The target is a bacterial Amphi-Trp domain-containing protein.

Target sequence, whose residues carry no prefix: MSEHKTRLFKSEVPQTRMETANFLRELADKVATGTVVLRRSGEEWEVVIPEHVVLEVQLDKKSKSGKGVKHSLEIEIEWYEGGAGAGPVELG

Starting antibody Fv, with heavy (H:) and light (L:) chains each numbered sequentially: VH: QVQLVESGGGLVQPGRSLRLSCAASGFTFSGKSMHWVRQVPGKGLEWVSGILGIQDVTVYADFVKGRFTIARDNAKNSLFLQMNSLRAEDTALYYCAKNHVGGFLAGYGMGVWGQGTTVTVSS VL: AIQMTQSPSSLSASVGDRVTITCRTSQTVFAILNWYQQKPGKAPKLLIYDAKKLLSGVPSRFSGSGYGTDFTLTISSLQPEDFATYFCQQSFSQALAFGQGTKVEIK

Modelled complex:
């Protein structure tokens, strides 16, 4: 299976738990509009979110040599270009 | 300096057409969400139309009823409002405005406005 | 279209007073609500976005609150330069809408 990835945007920022919670609340409201706009250094990336998406939630625990155990909670919103789905999207 | 300058207003008779222009400078114009907002003197603000994102999705207020068309020319950093079948109630000061403000996760406010161009529709 | 109702339509207050303006929407706009100030003969100026975030350069006496359908703009200590009309505006729908405005007069 061949996979090609073009990264359009990436941000990694240390935050407190409360700062992350606030960001997620704000993000949820923007997702509800169907559009999310990311801004950095005077540039804007507009993400149009279709009505039907896949929400992927993944919890990982990884041992890293010299750094201890890393925990990650990933929340992904995914869709195919052009709305490839023929029917309702099942979440799960 | 981020600036928006409207032009093309004037006195026209009902049923006629007028094309408004908005010249933008001081920012990367392409792909930015832009709006037209009008105001009758001494009255409130009324949103007219918007052109959204890199795909130029257009949106219109219900009262437009197909009479107005928003468009832009990215090469000229210009936004336009073609107004057809003008009515007396279209008499107003017309502003153009640029959307999106704030930090990393942008807010959807209009942070930059022009000074407006006056349209008077009268016999 | 989302209906926007501001209250009061106008008010008079003295320098130093606490002023409160409310905005109600006909359906939830979550936090996607903005507040503008407009002085006579001038274009509107954005004060607050996302219900409570002050735009850079806006004095801290201005604050916003609310979520869903009920929102409030507060001026904690009214100053002479705050004489203006204030508008709420929702950006949740692609079809934007403004409230009818609230005129604040300084005694």
């Amino acid at each position: 299976m061949s996979e090609h990835k073009t990264r359009l945007f990436k941000s990694e920022v240390p935050q407190t738990r409360m700062e992350t919670a606030n960001f997620l609340r704000e993000l949820a409201d923007k997702v509800a509009t169907g559009t999310v706009v990311l801004r950095r250094s005077g540039e804007e990336w507009e993400v149009v979110i279709p009505e039907h998406v896949v929400l992927e939630v993944q919890l990982d625990k990884k041992s890293k040599s010299g750094k201890g155990v890393k925990h990650s909670l990933e929340i992904e919103i995914e869709w195919y270009e052009g709305g490839a789905g023929a029917g309702p999207v099942e979440l799960g | 300096q981020v600036q928006l300058v409207e032009s093309g207003g004037g006195l026209v008779q009902p049923g006629r057409s007028l094309r408004l222009s908005c010249a933008a400078s001081g920012f990367t114009f392409s792909g930015k969400s832009m709006h037209w907002v009008r105001q009758v003197p001494g009255k409130g603000l009324e949103w007219v139309s918007g052109i959204l994102g890199i795909q130029d999705v257009t949106v219109y207020a219900d009262f437009v009823k197909g009479r107005f068309t928003i468009a832009r020319d990215n090469a000229k950093n210009s936004l336009f409002l073609q107004m057809n079948s003008l009515r007396a109630e279209d008499t107003a000061l017309y502003y153009c405005a640029k959307n999106h403000v704030g930090g990393f996760l942008a807010g959807y406010g209009m942070g930059v406005w022009g000074q407006g161009t006056t349209v008077t529709v009268s016999s | 279209a989302i209906q926007m109702t501001q209250s009061p339509s106008s008010l008079s207050a003295s320098v130093g007073d606490r002023v409160t303006i409310t905005c109600r929407t006909s359906q939830t706009v979550f936090a996607i609500l903005n507040w503008y100030q407009q002085k006579p003969g001038k274009a509107p100026k954005l004060l607050i976005y996302d219900a409570k975030k002050l735009l850079s350069g806006v004095p801290s006496r201005f604050s916003g609150s609310g979520y869903g359908t009920d929102f409030t703009l507060t001026i904690s200590s009214l100053q002479p330069e705050d004489f203006a009309t204030y508008f709420c505006q929702q950006s949740f729908s692609q079809a934007l809408a403004f409230g009818q405005g609230t005129k604040v007069e300084i005694k």

Nothing here is measured in a lab: all structures are computed, and each effect is judged from the predicted interface.

The first mutant combines H:H100Y and H:G103E in CDR-H3. H:H100 rests on the target's V37 and hydrogen-bonds to E44, while H:G103 only grazes R39. The predicted effect is positive, and this becomes the baseline. H:Y100 lies against V37, E44 and E46 and hydrogen-bonds to E46; H:E103 meets R40 and bonds to the S41 backbone. Both larger side chains reach more of the target, so either could account for the gain.

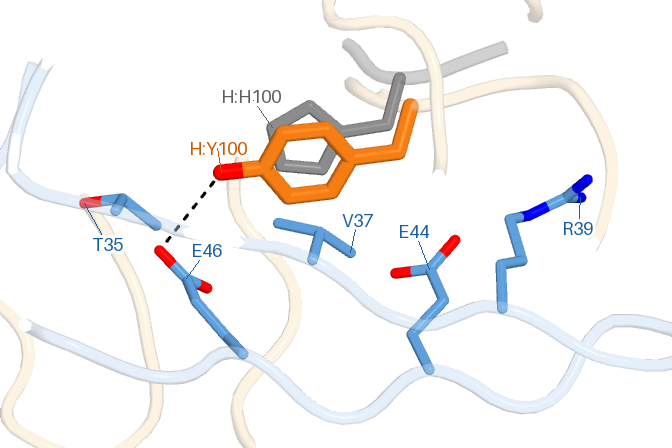
H:H100Y near V37, E44 and E46, with the old side chain gray, the new one orange and target residues blue. Each close-up shows one of several predicted models, with close polar atoms joined by dashes; only those that persist from model to model count as bonds in the text.

Next come H:G31V, at a CDR-H1 glycine that brushes E46, and H:G102Q, at one whose backbone hydrogen-bonds to R39. The pair is predicted to diminish binding sharply and is dropped. No reliable pose emerges. Either site may need glycine's small size or backbone freedom.

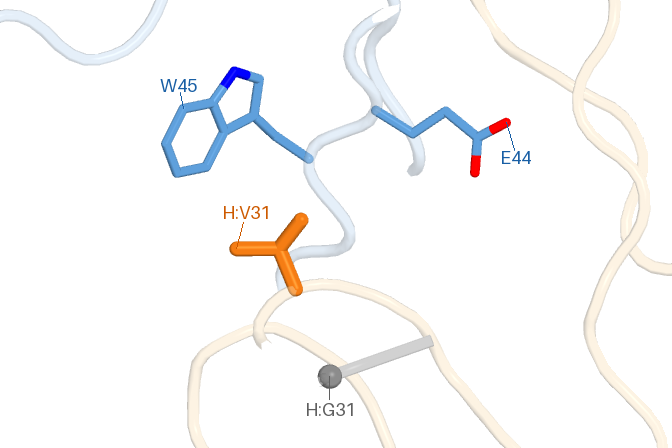
H:G31V with target residues E44 and W45.

H:F104I alters a residue that sits against F9, S11 and F23 and shares a backbone hydrogen bond with R39. Predicted binding is essentially unchanged, so the baseline keeps phenylalanine. Isoleucine loses F23 but retains the rest, suggesting that the aromatic ring is dispensable.

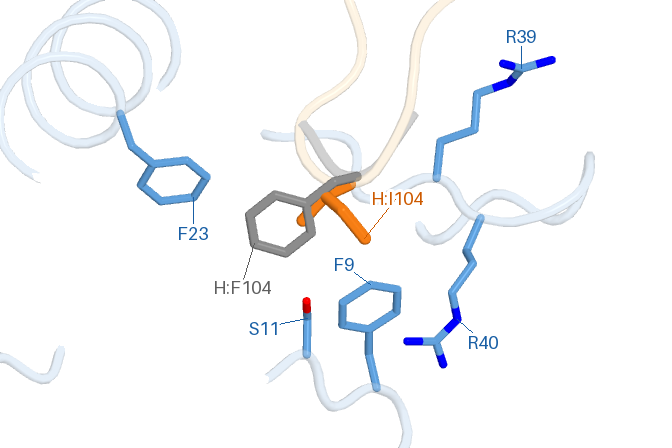
H:F104I beside F9, S11, F23 and R39.

H:V101F and H:G102E change neighbors at R39, which the valine skims and the glycine backbone bonds to. The predicted effect is strongly negative, and the baseline stands. The complex is too uncertain to read contacts from, though added bulk may crowd this part of the loop.

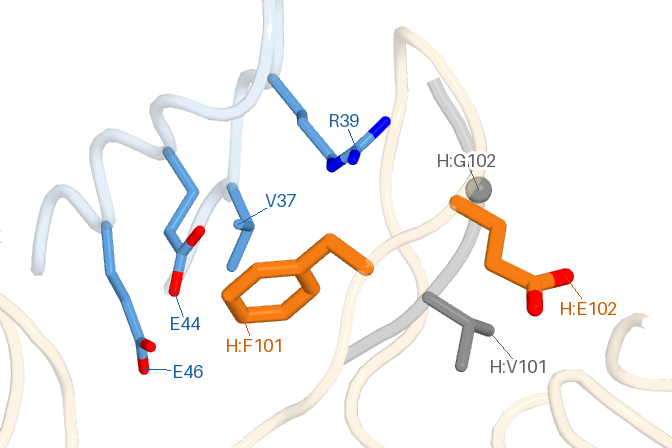
H:V101F and H:G102E with V37, R39, E44 and E46.

H:N99Y replaces a CDR-H3 asparagine in marginal contact with E44. This single edit is predicted to boost binding and joins the baseline. Tyrosine has equally little contact with E44, so the contacts do not explain the gain; it might steady the loop.

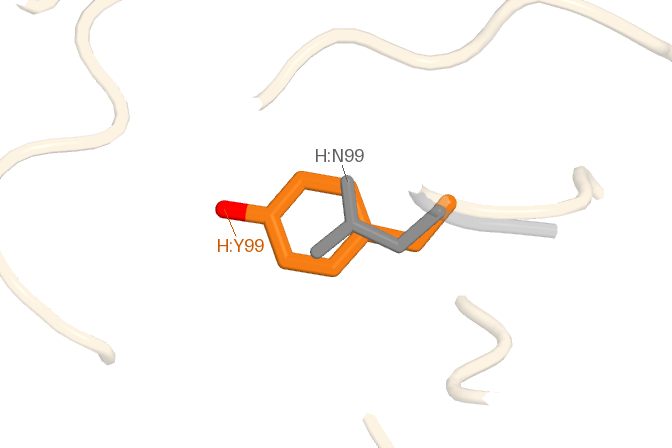
H:N99Y, with no target residue near enough to draw.

H:Y100H and H:E103G restore two starting residues while retaining H:Y99. In the baseline, H:Y100 touches V37, E44 and E46, and H:E103 touches R40 and S41. A large loss of binding is predicted, so the reversal is discarded. Histidine keeps only V37 and glycine hardly reaches R39, although H:F104 picks up L38. Losing the hydrogen bonds to E46 and S41 is a plausible cause, but the two edits remain unseparated.

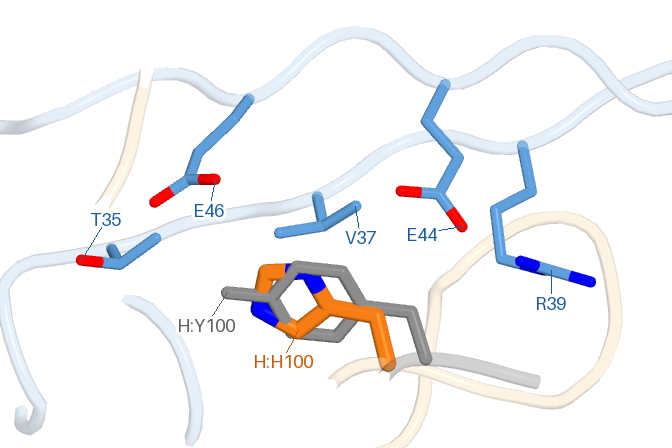
H:Y100H among V37, E44 and E46.

H:L105Q and H:Y108K affect residues facing the target's helix. H:L105 lies on F23, E26 and L27; H:Y108 covers K30, T33 and V37 and hydrogen-bonds to the T35 backbone. The predicted effect is heavily negative, and neither edit is kept. The mutant has no dependable pose. Glutamine probably suits the nonpolar patch poorly, and lysine could repel K30.

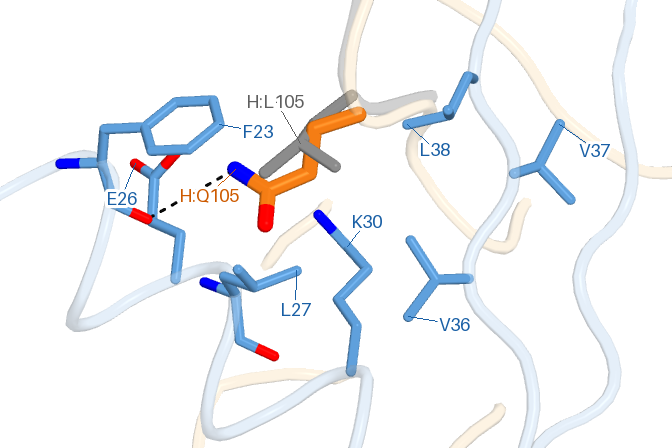
H:L105Q with F23, E26, L27 and K30.

H:Q55R changes a CDR-H2 residue with no stable target contact, and H:F104L replaces the ring on F9, S11 and F23. Together they are predicted to boost binding, and both enter the baseline. H:R55 still finds no steady partner, while H:L104 keeps F9, F23 and the R39 backbone bond but leaves S11. E46 loses a hydrogen bond from H:S33 and its packing with H:Y100. These contacts do not account for the improvement. Leucine may fit better, or arginine may attract the acidic target from a distance.

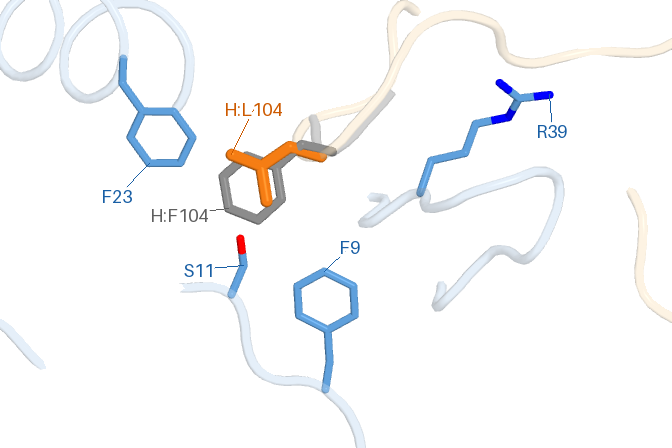
H:F104L next to F9, S11, F23 and R39.

H:E103Y swaps out the glutamate that leans on R40 and bonds to the S41 backbone. The predicted effect is about neutral, and glutamate stays. Tyrosine holds on to R40 without the hydrogen bond, so packing there may matter more than charge or that bond.

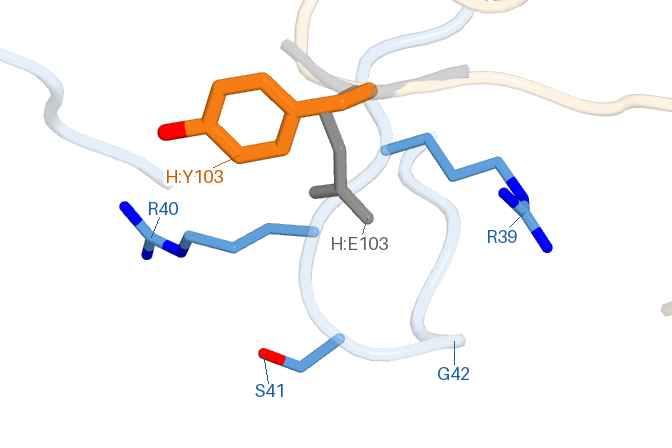
H:E103Y alongside R39, R40, S41 and G42.

H:K32N, in CDR-H1, removes a lysine resting on E44, and H:V101E replaces the valine at the fringe of R39. Predicted binding falls steeply, leaving the baseline as it is. H:N32 hydrogen-bonds to E44, but H:Y100 no longer packs there, and H:E101 forms no salt bridge with R39. Both edits make the binder more negative near E44, which may outweigh the new bond.

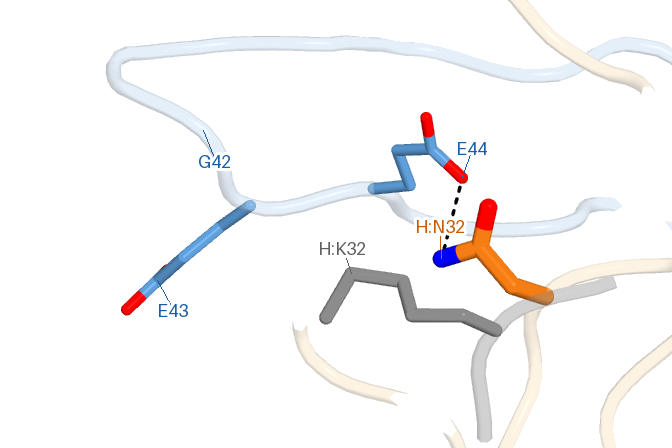
H:K32N near G42, E43 and E44.

H:G102D and H:E103D put aspartates where glycine bonds to R39 and glutamate reaches R40 and S41. The predicted effect is negative by a wide margin, and the mutant is set aside. H:D102 gains a salt bridge with R39 and H:L104 picks up S11, yet the shorter H:D103 loses R40 and S41, and H:Y100 loses its bond to E46. The new charge pair seems to come with a poorer fit along the loop.

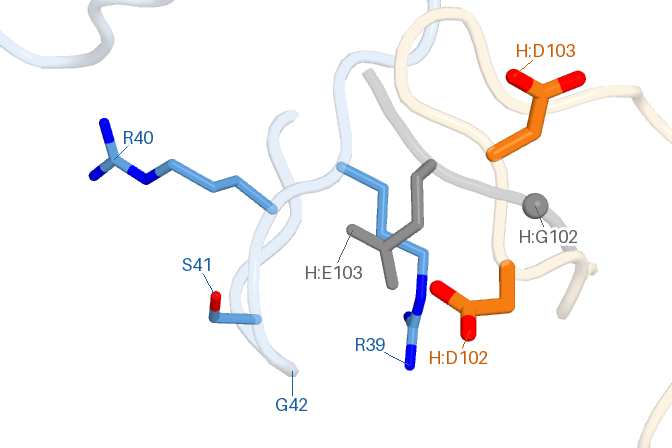
H:G102D and H:E103D with R39, R40 and S41.

H:V101E, at the edge of R39, is now paired with H:L104Y, where leucine contacts F9 and F23. This combination is predicted to diminish binding greatly and is not carried forward. Its placement on the target is uncertain. A charge at H:101 may disturb the loop, or tyrosine's hydroxyl may be unwelcome beside the phenylalanines.

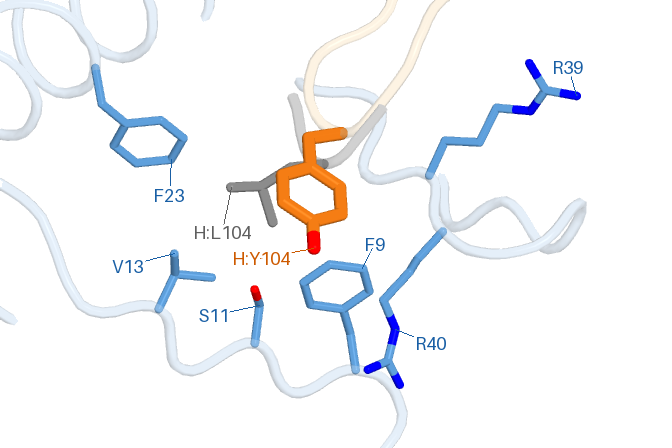
H:L104Y among F9, S11, V13 and F23.

H:V101D changes the same valine by R39, while H:L105Y enlarges the leucine lying on F23, E26, L27 and K30. The predicted effect is severely negative, so the baseline holds. No trustworthy pose shows why. Tyrosine could be too bulky against the helix, and aspartate could unsettle the loop.

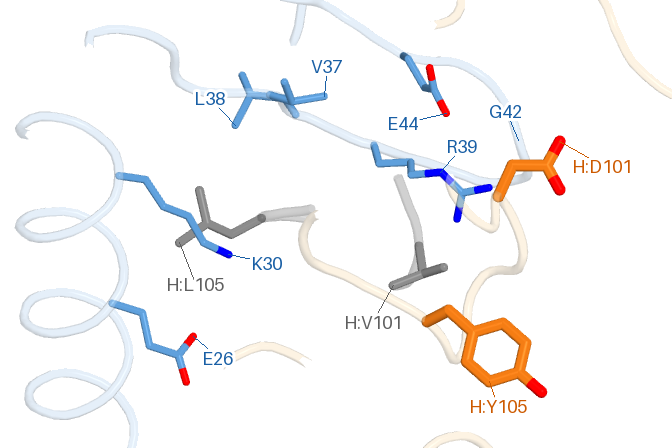
H:L105Y and H:V101D overlaid on the baseline's pose, with E26, K30, R39 and E44.

H:L104H replaces the leucine on F9 and F23, and L:F92W enlarges the CDR-L3 ring on A32 and T33. The edits are predicted to diminish binding, and both are dropped. Histidine retains only the backbone bond to R39; tryptophan keeps both contacts, though L:F30 loses A32. Lost nonpolar packing at H:104 is a likely cause, but the light-chain edit may contribute.

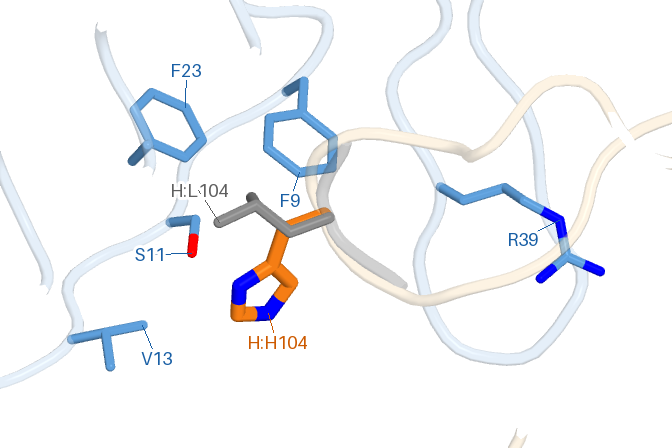
H:L104H with F9, S11, F23 and R39.

L:I32K alters a CDR-L1 isoleucine nestled against D29 and K30. The predicted effect is large and negative, and isoleucine remains. The binder can no longer be placed with confidence. Although lysine could in principle pair with D29, it probably gives up snug packing and repels K30.

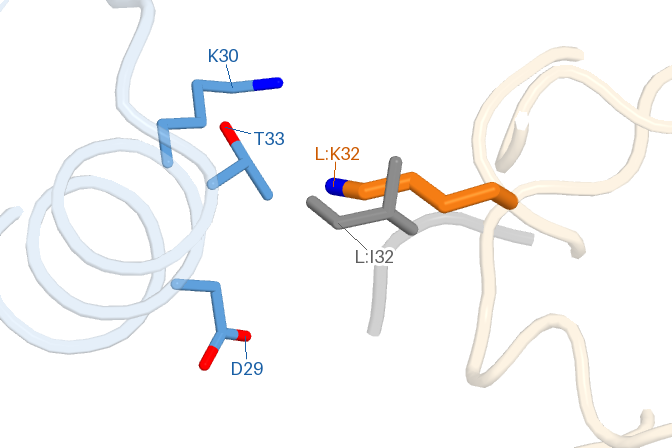
L:I32K beside D29, K30 and T33.

H:Y100R replaces the tyrosine that covers V37 and E44 and bonds to E46, while L:A31M extends a CDR-L1 alanine that just reaches D29. The predicted effect is negative, and the baseline is retained. Arginine keeps the packing and forms a salt bridge with E46. Methionine meets E26, D29 and K30, with a backbone hydrogen bond to D29, and H:Y108 adds a bond to the V37 backbone. The added contacts leave the loss unexplained; ordering two flexible side chains may be costly.

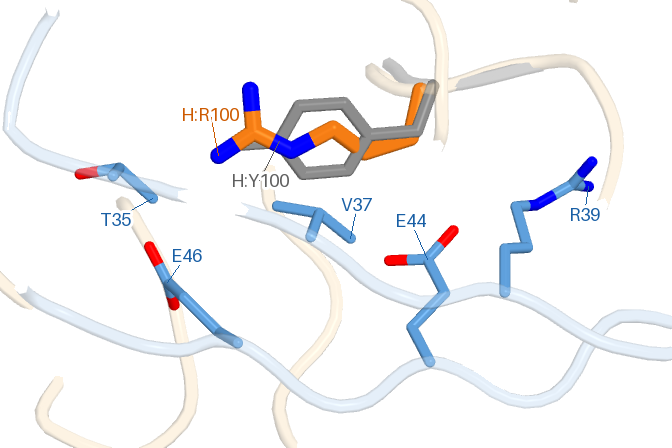
H:Y100R near V37, E44 and E46.

The best design overall carries H:Q55R, H:N99Y, H:H100Y, H:G103E and H:F104L. Its predicted binding is far better than the starting design's, with moderate confidence in the modelled interface.

Final sequence: VH: QVQLVESGGGLVQPGRSLRLSCAASGFTFSGKSMHWVRQVPGKGLEWVSGILGIRDVTVYADFVKGRFTIARDNAKNSLFLQMNSLRAEDTALYYCAKYYVGELLAGYGMGVWGQGTTVTVSS VL: AIQMTQSPSSLSASVGDRVTITCRTSQTVFAILNWYQQKPGKAPKLLIYDAKKLLSGVPSRFSGSGYGTDFTLTISSLQPEDFATYFCQQSFSQALAFGQGTKVEIK

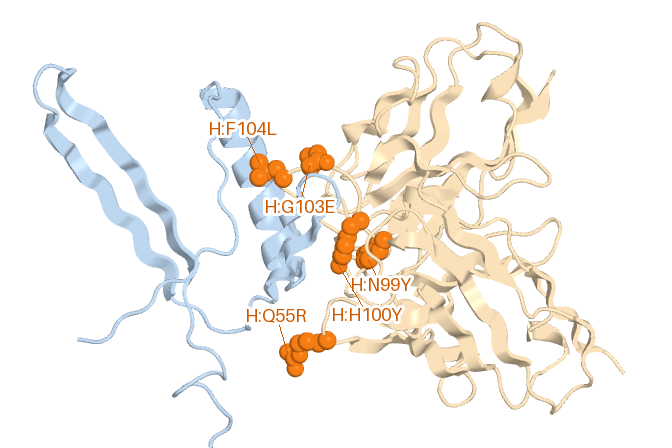
The final complex, with the target pale blue, the binder pale orange and side chains that differ from the start as orange spheres.

Against this target, the predictions favor a CDR-H3 that follows the V37–R39 strand through backbone hydrogen bonds from H:G102, H:L104 and H:A106. They favor nonpolar side chains near F23, with leucine, phenylalanine or isoleucine at H:104 and leucine at H:105. Tyrosines at H:100 and H:108 combine packing on V37 with hydrogen bonding, and H:103 appears to suit a side chain that reaches R40, either glutamate or tyrosine. H:Y99 helps despite minimal contact. On the helix, the favored design keeps L:I32, aromatic rings at L:30 and L:92, and the unedited salt bridges from L:D50 to K30 and L:K53 to E26, while H:K32 and H:K98 meet E44 on a strand.

The predictions disfavor lysine at L:32. On the evidence of paired edits only, they also argue against replacing H:V101 or H:G102 and against polar groups at H:104 or H:105. An extra salt bridge or hydrogen bond does not by itself ensure better predicted binding.